Binding a DUF3828 domain with a minibinder, swap by swap

The target is a DUF3828 domain-containing protein from Enterobacterales.

Target sequence: MSSQVQLKNEKILLALMLFTTLSFADSNVKGAETAALNFNKWYVGQLMQDKSPLTDYSALSKYVTSDTISALKKLYSGDSNDVDIPDVDMFIKAQDYENDWKQVSVISSDFDPVCTNVYISFGAKKEHVVADCMKDKAGIWKVSSVTLIK

Starting minibinder: ERFFSFFSNREYFYLFILFILFLSEFSDELSARERRRRFAEFLYLLAESGASIEELEFYAEMFLRIFDDGYKYDFYIDYNFDDGDFRIFFLPR

Predicted structure:
């Protein structure tokens, strides 16, 4: 009885906190969009020059969070005899690319509590789309993770 | 149990109605992006309170029908994140 009443009160309190913490100012999504666009243009550009940006950790650090770089290092450093390498490139979410993928565009962006989602299309027809999970640290937006959309 | 699920749905529906009324009251002051942001936060609140994935998808569908015609956006939840986290995606058509 009392735990049920306490749980209901906590849910109502959380809803009221949501209402009282609402901000009417737009978030700074332009920084996140610019950073995501710059990264993907750079990354595809590297691939088209037959370079290996996926493991260029020094260059990646300008665009990608340190936690993500640490995960890449564990995956590709070869400290284990049994390394499970993903089938696709984690940043473009594909095994290969088309020549027109240098045409990189921001479709839109949205917020969720984990990060700012920036939707990036590759190619003139915009048929390959990923969501970049962008995180801000001290005014610098970096890619944390990438999700294939279509 | 059927009885347990019935009571959970009533509590979440009440919270959803209050949330929708709040967003409707401030519709002139909130951009569509801010409405979706607030709704994503509401879904995470429901998930932390025990709402099932099916309940979250139901409320997302209702939200899109109330505030955005279904012709403008697709809704997608990705459940493949560690520690019970999930990601919410609103995709322009």
């Amino acid at each position: 009885m009392s735990s049920q009443v306490q749980l209901k009160n906590e849910k109502i309190l959380l809803a009221l906190m949501l209402f009282t913490t609402l901000s009417f100012a737009d978030s700074n999504v332009k920084g996140a969009e610019t950073a995501a666009l710059n990264f993907n243009k750079w990354y595809v550009g590297q691939l088209m020059q037959d370079k290996s940006p996926l493991t260029d950790y020094s260059a990646l650090s300008k665009y990608v969070t340190s936690d993500t770089i640490s995960a890449l290092k564990k995956l590709y450093s070869g400290d284990s005899n049994d390394v499970d390498i993903p089938d696709v490139d984690m940043f473009i979410k594909a095994q290969d690319y088309e020549n027109d993928w240098k045409q990189v565009s921001v479709i839109s962006s949205d917020f969720d509590p984990v990060c700012t989602n920036v939707y990036i299309s590759f190619g003139a027809k915009k048929e390959h789309v990923v969501a970049d999970c962008m995180k801000d640290k001290a005014g610098i937006w970096k890619v944390s993770s990438v999700t294939l959309i279509k | 149990e059927r009885f347990f699920s019935f009571f959970s749905n009533r509590e979440y529906f009440y919270l959803f109605i209050l949330f929708i009324l709040f967003l409707s009251e401030f519709s002139d002051e909130l951009s569509a992006r801010e409405r979706r942001r607030r709704f994503a936060e509401f879904l995470y609140l429901l998930a932390e309170s025990g709402a099932s994935i099916e309940e979250l998808e139901f409320y997302a569908e209702m939200f899109l029908r109330i505030f955005d015609d279904g012709y403008k956006y697709d809704f997608y939840i990705d459940y493949n994140f560690d520690d019970g986290d999930f990601r919410i995606f609103f995709l322009p058509r």

All structures and binding effects here are computed, and only experiments could confirm them.

Variant 1 is Phe26Leu+Arg33Leu+Arg87Ile. Binder Phe26 rests on target Phe24, while binder Arg33 salt-bridges target Glu33 and hydrogen-bonds to Ser109. Binder strand residue Arg87 pairs with target Asp112 and hydrogen-bonds to Asn117. With these swaps, affinity will probably fall below that of the starting design, our baseline. No reliable binding arrangement emerges. Removing charged partners from acidic target residues is a plausible cause, though no swap can be singled out.

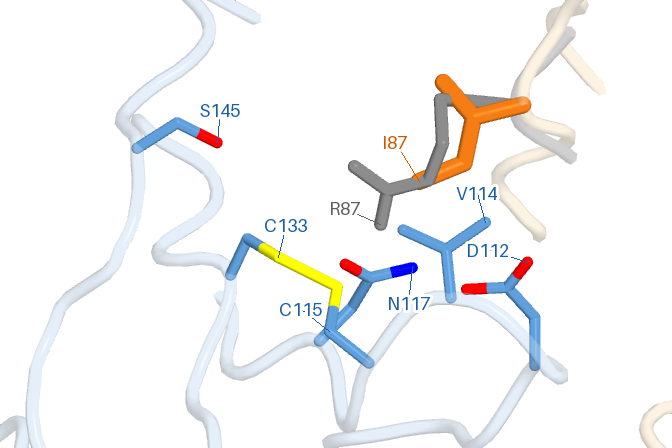
Arg87Ile near target Asp112, Val114 and Asn117, with the old side chain gray, the new one orange and target residues blue. Here and below, any dashes link polar atoms that lie close in one sampled model; the description keeps to bonds found in a majority of the models.

Variant 2 is Leu15Arg+Leu45Phe+Arg87Asn. Binder Leu15 grazes target Lys11 and Ala15, binder Leu45 grazes target Leu14, and binder Arg87 pairs with target Asp112. For predicted binding, this is a step back from the baseline, and the binder's placement becomes uncertain. Asparagine lacks arginine's reach and charge, which may matter, but either leucine swap could also contribute.

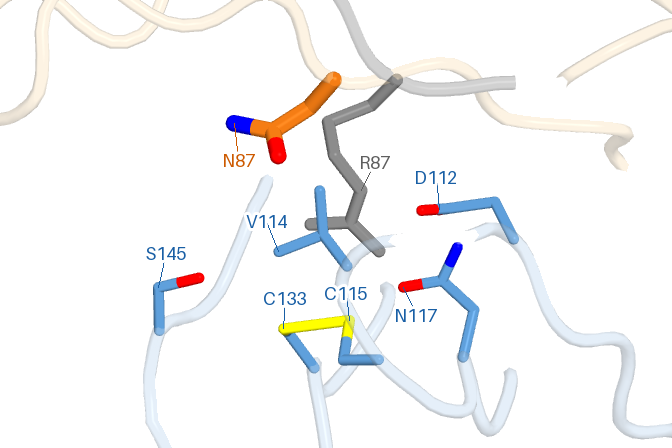
Arg87Asn beside target Asp112, Cys115 and Asn117.

Variant 3 is Leu15Ala alone, shortening the binder helix residue that brushes target Lys11 and Ala15. The binder's modelled hold is weaker, with no dependable complex to inspect. Such light contacts don't explain the loss; perhaps the leucine supports the binder's own fold.

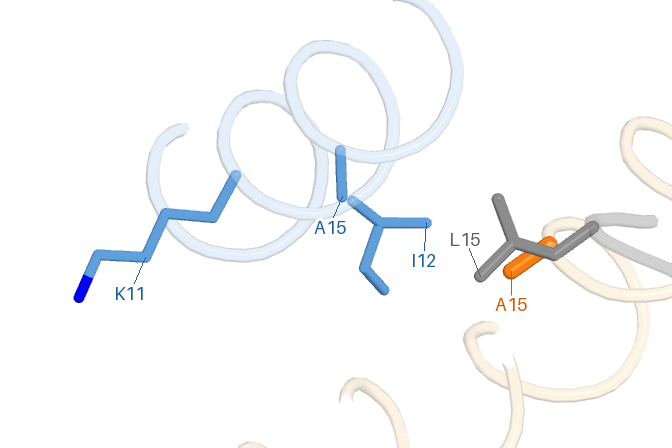
Leu15Ala with target Lys11, Ile12 and Ala15.

Variant 4 is Arg38Leu+Asp83Glu. On the binder's third helix, Arg38 lies against target Leu22 and Ser23, hydrogen-bonding to the latter's backbone. Binder loop residue Asp83 has no lasting partner on the target. Predicted engagement improves, so this becomes the baseline. The binder repositions, and its Leu38 meets target Thr21 and Leu22, while its Glu83 stays unengaged. Leucine probably suits this largely nonpolar helix better than a charged group does, although the swaps aren't tested separately.

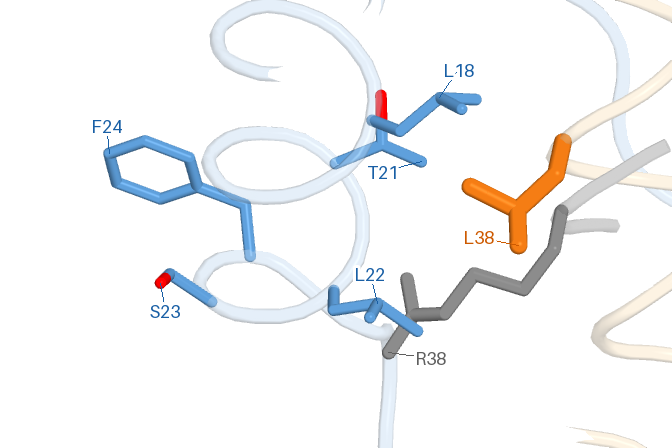
Arg38Leu beside target Leu18, Thr21, Leu22 and Ser23.

Variant 5 is Tyr14Glu+Leu15Ala+Glu41Ala. In the new baseline, binder Tyr14 touches target Leu7 and Lys11, binder Leu15 touches target Glu10, and binder Glu41 touches target Pro113. Expect affinity to drop sharply. The binder has no trustworthy placement, so contacts offer no explanation. Leu15Ala is a suspect, given its result alone, but the other swaps can't be cleared here.

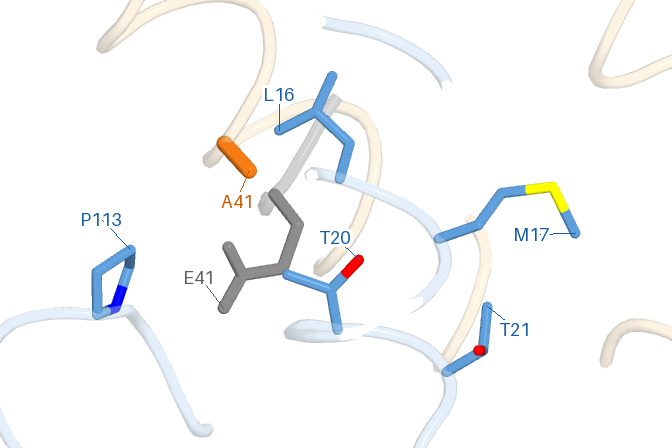
Glu41Ala with target Met17, Thr20, Thr21 and Pro113.

Variant 6 is Glu41Met+Tyr44Trp+Arg87Phe. Binder Glu41 and Tyr44 both lean on target Pro113, and binder Arg87 retains its bonds to target Asp112 and Asn117. In predicted binding, this is a long step backward, leaving no credible arrangement. Phenylalanine can make neither of those polar bonds, and tryptophan might crowd the proline. Every Arg87 replacement so far accompanies a loss, though always with other swaps.

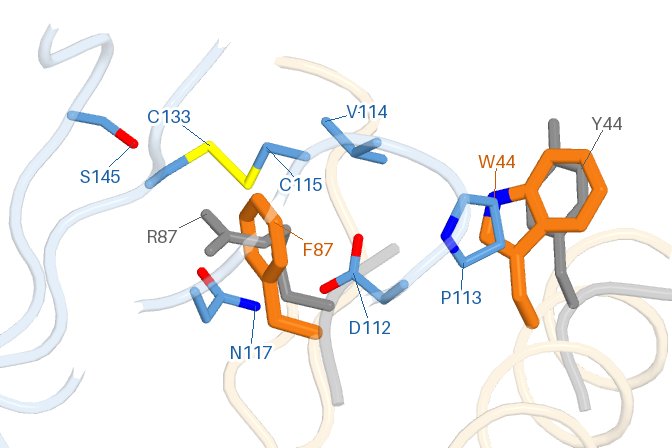
Arg87Phe+Tyr44Trp around target Asp112, Pro113, Val114 and Asn117.

Variant 7 is Leu18Glu+Phe89His. Binder Leu18 only skims target Lys11 and Leu14, whereas binder Phe89 covers a sheet patch made of target Asn117, Tyr119, Ala131, Thr147 and Ile149. The computed hold is much weaker, and the complex can't be placed with confidence. A smaller, more polar ring may cover that patch poorly, but this pair alone can't assign the blame.

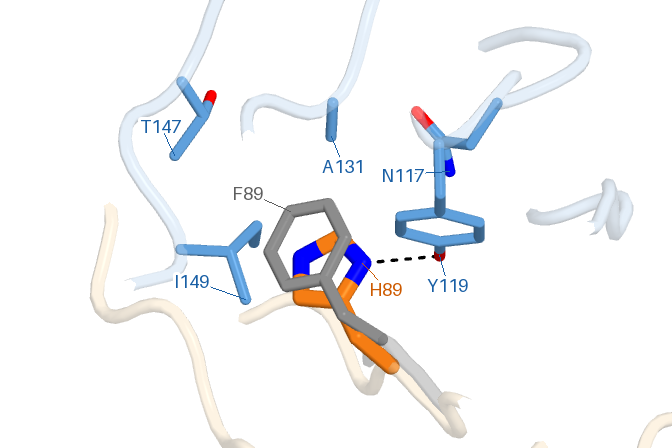
Phe89His over target Asn117, Tyr119, Ala131, Thr147 and Ile149.

Variant 8 is Ser24Lys, at a position on the binder's second helix without any consistent target contact. Predicted engagement is comparable to the baseline's, and the swap isn't kept. The lysine finds no partner either, so its charge presumably has little to act on.

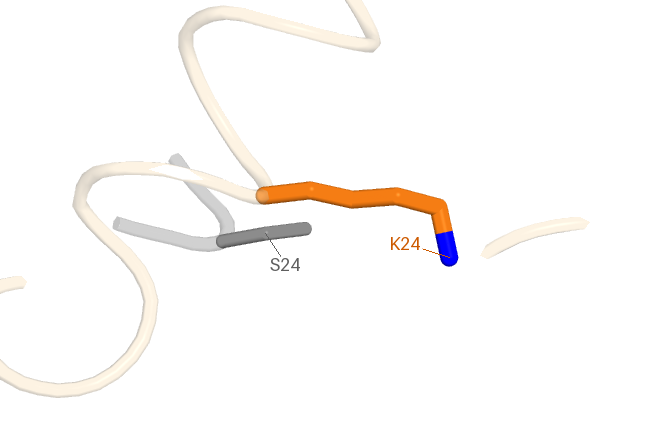
Ser24Lys, with no target residue near enough to draw.

Variant 9 is Phe89His by itself, changing the binder ring that spans the target patch around Tyr119 and Ile149. Affinity will probably decrease. The histidine touches and hydrogen-bonds to target Tyr119 but gives up the rest of the patch. The binder also moves, and its Phe90 loses a backbone hydrogen bond to target Tyr119. On this baseline, the new bond apparently can't repay those losses.

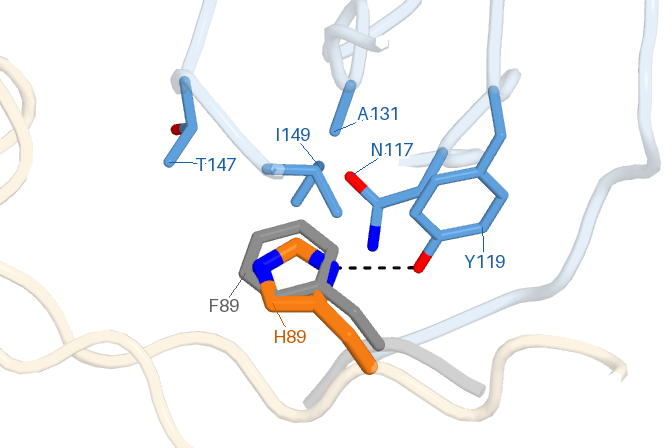
Phe89His with target Tyr119 and nearby Asn117, Ala131, Thr147 and Ile149.

Variant 10 is Tyr14Glu+Leu18Glu+Asp78Leu. Binder Tyr14 contacts target Leu7 and Lys11, binder Leu18 skims target Lys11 and Leu14, and Asp78, on the binder's first strand, makes no regular target contact. Predicted binding improves, and all three swaps enter the baseline. Binder Leu78 now lies on target Thr147 and Ile149, binder Glu14 disengages, and binder Glu18 stays marginal. As the binder resettles, its Phe22 reaches target Leu14 and its Glu34 and Arg37 reach target Thr21, while its Leu91 and Pro92 leave target Ile149 and Ile107, respectively. Added nonpolar coverage of the sheet is a likely contributor, though it isn't isolated. Both glutamates, seen earlier in losing combinations, are evidently tolerable here.

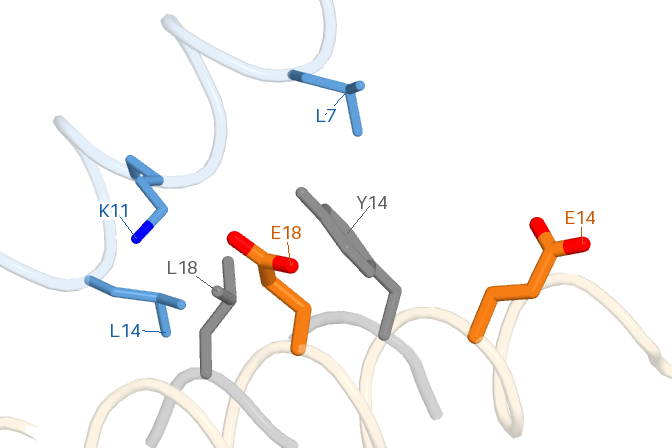
Leu18Glu+Tyr14Glu facing target Leu7, Lys11 and Leu14.

Variant 11 is Arg37Ala. On the binder's third helix, Arg37 hydrogen-bonds to target Thr21 and also touches Phe24, Phe111, Asp112 and Pro113. The modelled hold is stronger, making this the baseline. The alanine keeps only target Phe111. Binder Arg33 gains a salt bridge to target Asp110, and binder Glu41 takes over bonding to target Thr21. Some contacts go, including hydrogen bonds from binder Arg33 to target Ser109 and from binder Tyr44 to target Asp112. My inference is that a small side chain lets the helix seat better in a tight spot.

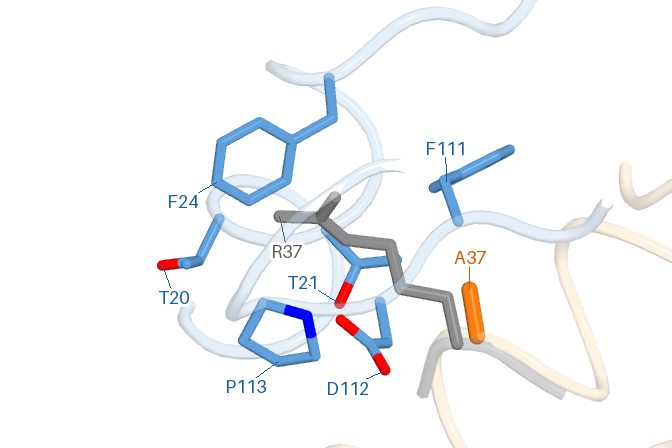
Arg37Ala among target Thr21, Phe24, Phe111, Asp112 and Pro113.

Variant 12 is Glu55Asp, on the binder's fourth helix, where the glutamate doesn't engage the target. Predicted engagement falls below the baseline's. The aspartate makes no contact either, yet binder Arg33 and Arg36 both lose their salt bridges to target Asp110. Local contacts don't explain this; aspartate's poorer fit in helices might act indirectly through the fold.

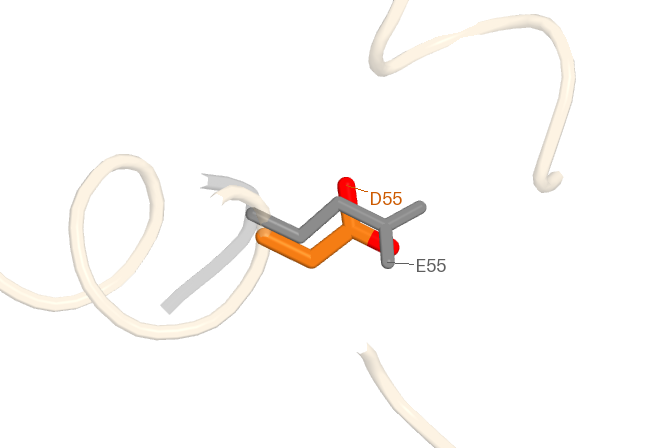
Glu55Asp, with no target residue within drawing range.

Variant 13 is Phe89His on the current baseline, where the binder's phenylalanine still covers the patch around target Tyr119 and Ile149. Affinity will probably stay about level, so phenylalanine remains. The histidine hydrogen-bonds to target Tyr119 and this time also touches Ile149, and the backbone bond from binder Phe90 survives. Elsewhere, binder Leu91 regains target Ile149, while binder Arg33 trades its bridge to target Asp110 for a bond to Ser109. Histidine seems acceptable when the strand stays anchored, perhaps with help from binder Leu78.

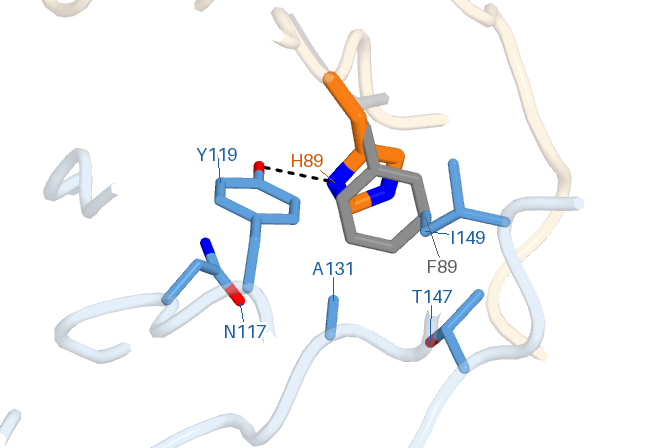
Phe89His with target Tyr119, Ile149 and the surrounding sheet residues.

Variant 14 is Phe4Tyr+Glu41Ala+Phe89His. Binder Phe4 has no stable target contact, binder Glu41 touches target Met17 and Pro113 and hydrogen-bonds to Thr21, and binder Phe89 covers the target's sheet patch. For predicted binding, this is a step down. Binder Tyr4 stays unengaged, Ala41 retains only target Pro113, and His89 again meets target Tyr119 and Ile149. The binder's Phe90 backbone bond and Arg33 bridge to target Asp110 disappear. Since Phe89His alone is neutral here, trimming Glu41 is a reasonable suspect, though Phe4Tyr or the combination could matter.

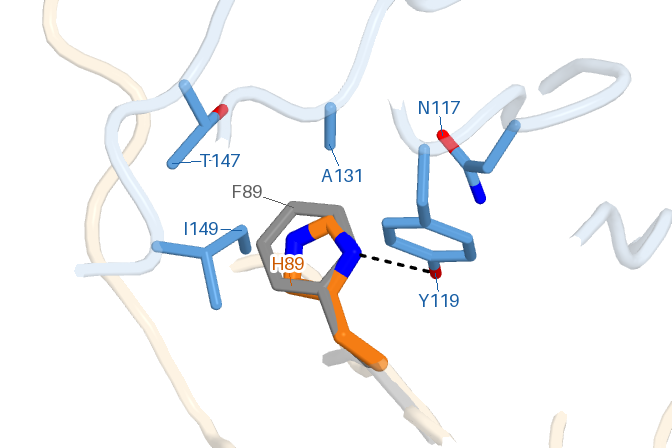
Phe89His facing target Asn117, Tyr119, Thr147 and Ile149.

Variant 15 is Arg36Trp+Glu41Met. Binder Arg36 salt-bridges target Asp110, and binder Glu41 bonds to target Thr21 while touching Met17 and Pro113. The predicted hold is weaker. The tryptophan finds no steady partner, and the methionine contacts target Met17, Thr20 and Pro113 without the hydrogen bond. Binder Arg33 also loses its bridge to target Asp110, and binder Phe90 its backbone bond. Nonpolar bulk seems a poor substitute for these polar links.

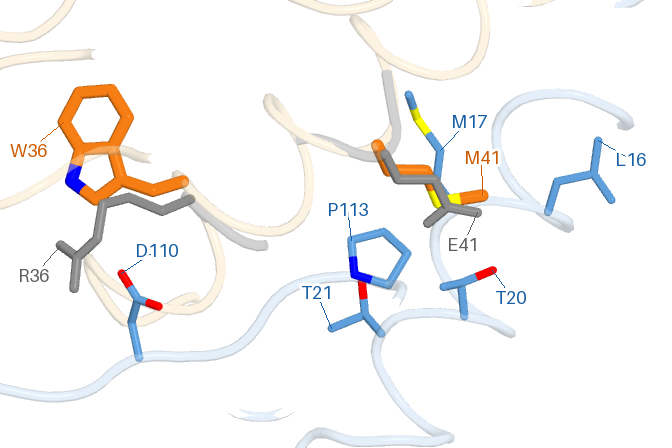
Glu41Met+Arg36Trp near target Met17, Thr20, Thr21, Asp110 and Pro113.

Variant 16 is Ala40Pro+Glu41Thr+Tyr44Arg, all on the binder's third helix. Ala40 grazes target Asp112, Glu41 links target Met17, Thr21 and Pro113, and Tyr44 rests on target Pro113 and Val114. Predicted engagement is greatly reduced. The proline still grazes target Asp112, the threonine keeps only target Met17, and the arginine disengages. Binder Arg33 loses its bonds to target Asp110 and the Ser109 backbone. Proline may distort the helix, and losing the aromatic ring probably adds to the cost.

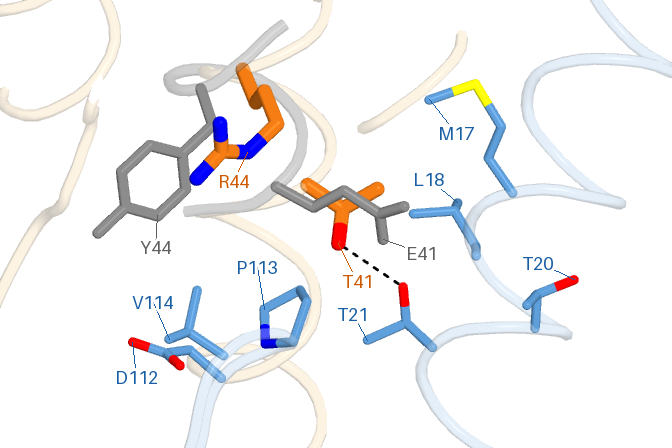
Glu41Thr+Tyr44Arg with target Met17, Thr21, Pro113 and Val114.

Variant 17 is Ala37Val+Tyr44Asn+Phe90Val. Binder Ala37 sits against target Phe111, binder Tyr44 against target Pro113 and Val114, and binder Phe90 bonds through its backbone to target Tyr119. Affinity will probably fall steeply, and no convincing complex is found. Branched valine may crowd position 37, and asparagine offers the target loop little nonpolar surface, but the effects can't be separated.

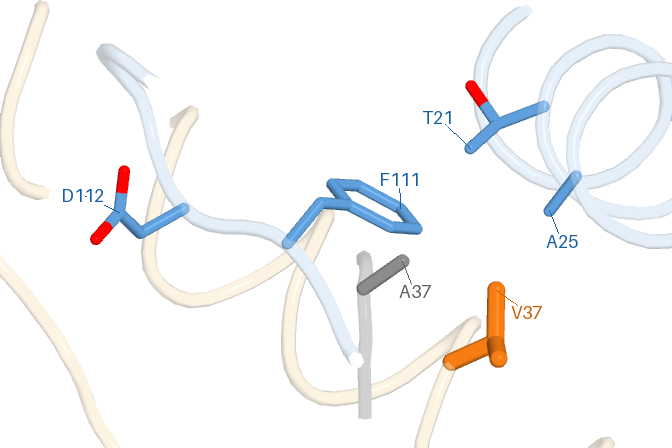
Ala37Val near target Thr21, Ala25, Phe111 and Asp112.

The best design overall is variant 11, carrying Tyr14Glu+Leu18Glu+Arg37Ala+Arg38Leu+Asp78Leu+Asp83Glu. It is predicted to bind far better than the start, with a confidently modelled interface.

Final minibinder: ERFFSFFSNREYFELFIEFILFLSEFSDELSARERRALFAEFLYLLAESGASIEELEFYAEMFLRIFDDGYKYDFYILYNFDEGDFRIFFLPR

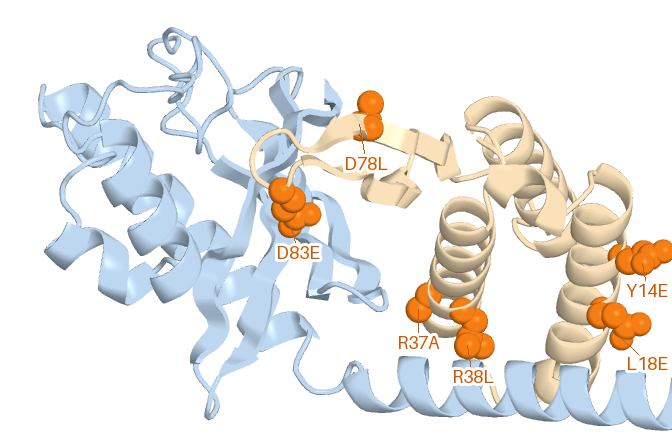
The whole final complex, with the target pale blue, the binder pale orange and side chains that differ from the start as orange spheres.

The predictions favor a binder that grips both the target's nonpolar helix and its sheet. Binder Phe19, Phe22, Leu30, Leu38 and Leu45 supply hydrophobic cover for the helix from target Leu14 to Leu22. On the sheet, binder Leu78 and Phe89 cover target Thr147 and Ile149, with Phe89 also reaching Tyr119, which the backbone of binder Phe90 hydrogen-bonds. Histidine at 89 is at best an even trade.

Between these surfaces, the predictions favor arginines at binder 33 and 36 for target Asp110, and at 87 for target Asp112 and Asn117. They also favor a small residue at 37 against target Phe111, glutamate at 41 for target Thr21, and tyrosine at 44 over target Pro113 and Val114. Of those choices, only Ala37 is tested by a lone swap.

The changes to avoid, on this computed evidence, are stripping those arginines, putting long charged side chains at 37 or 38, and placing proline within the contact helix. Positions with little or no target contact also deserve care, since Leu15Ala and Glu55Asp each lower predicted binding on their own.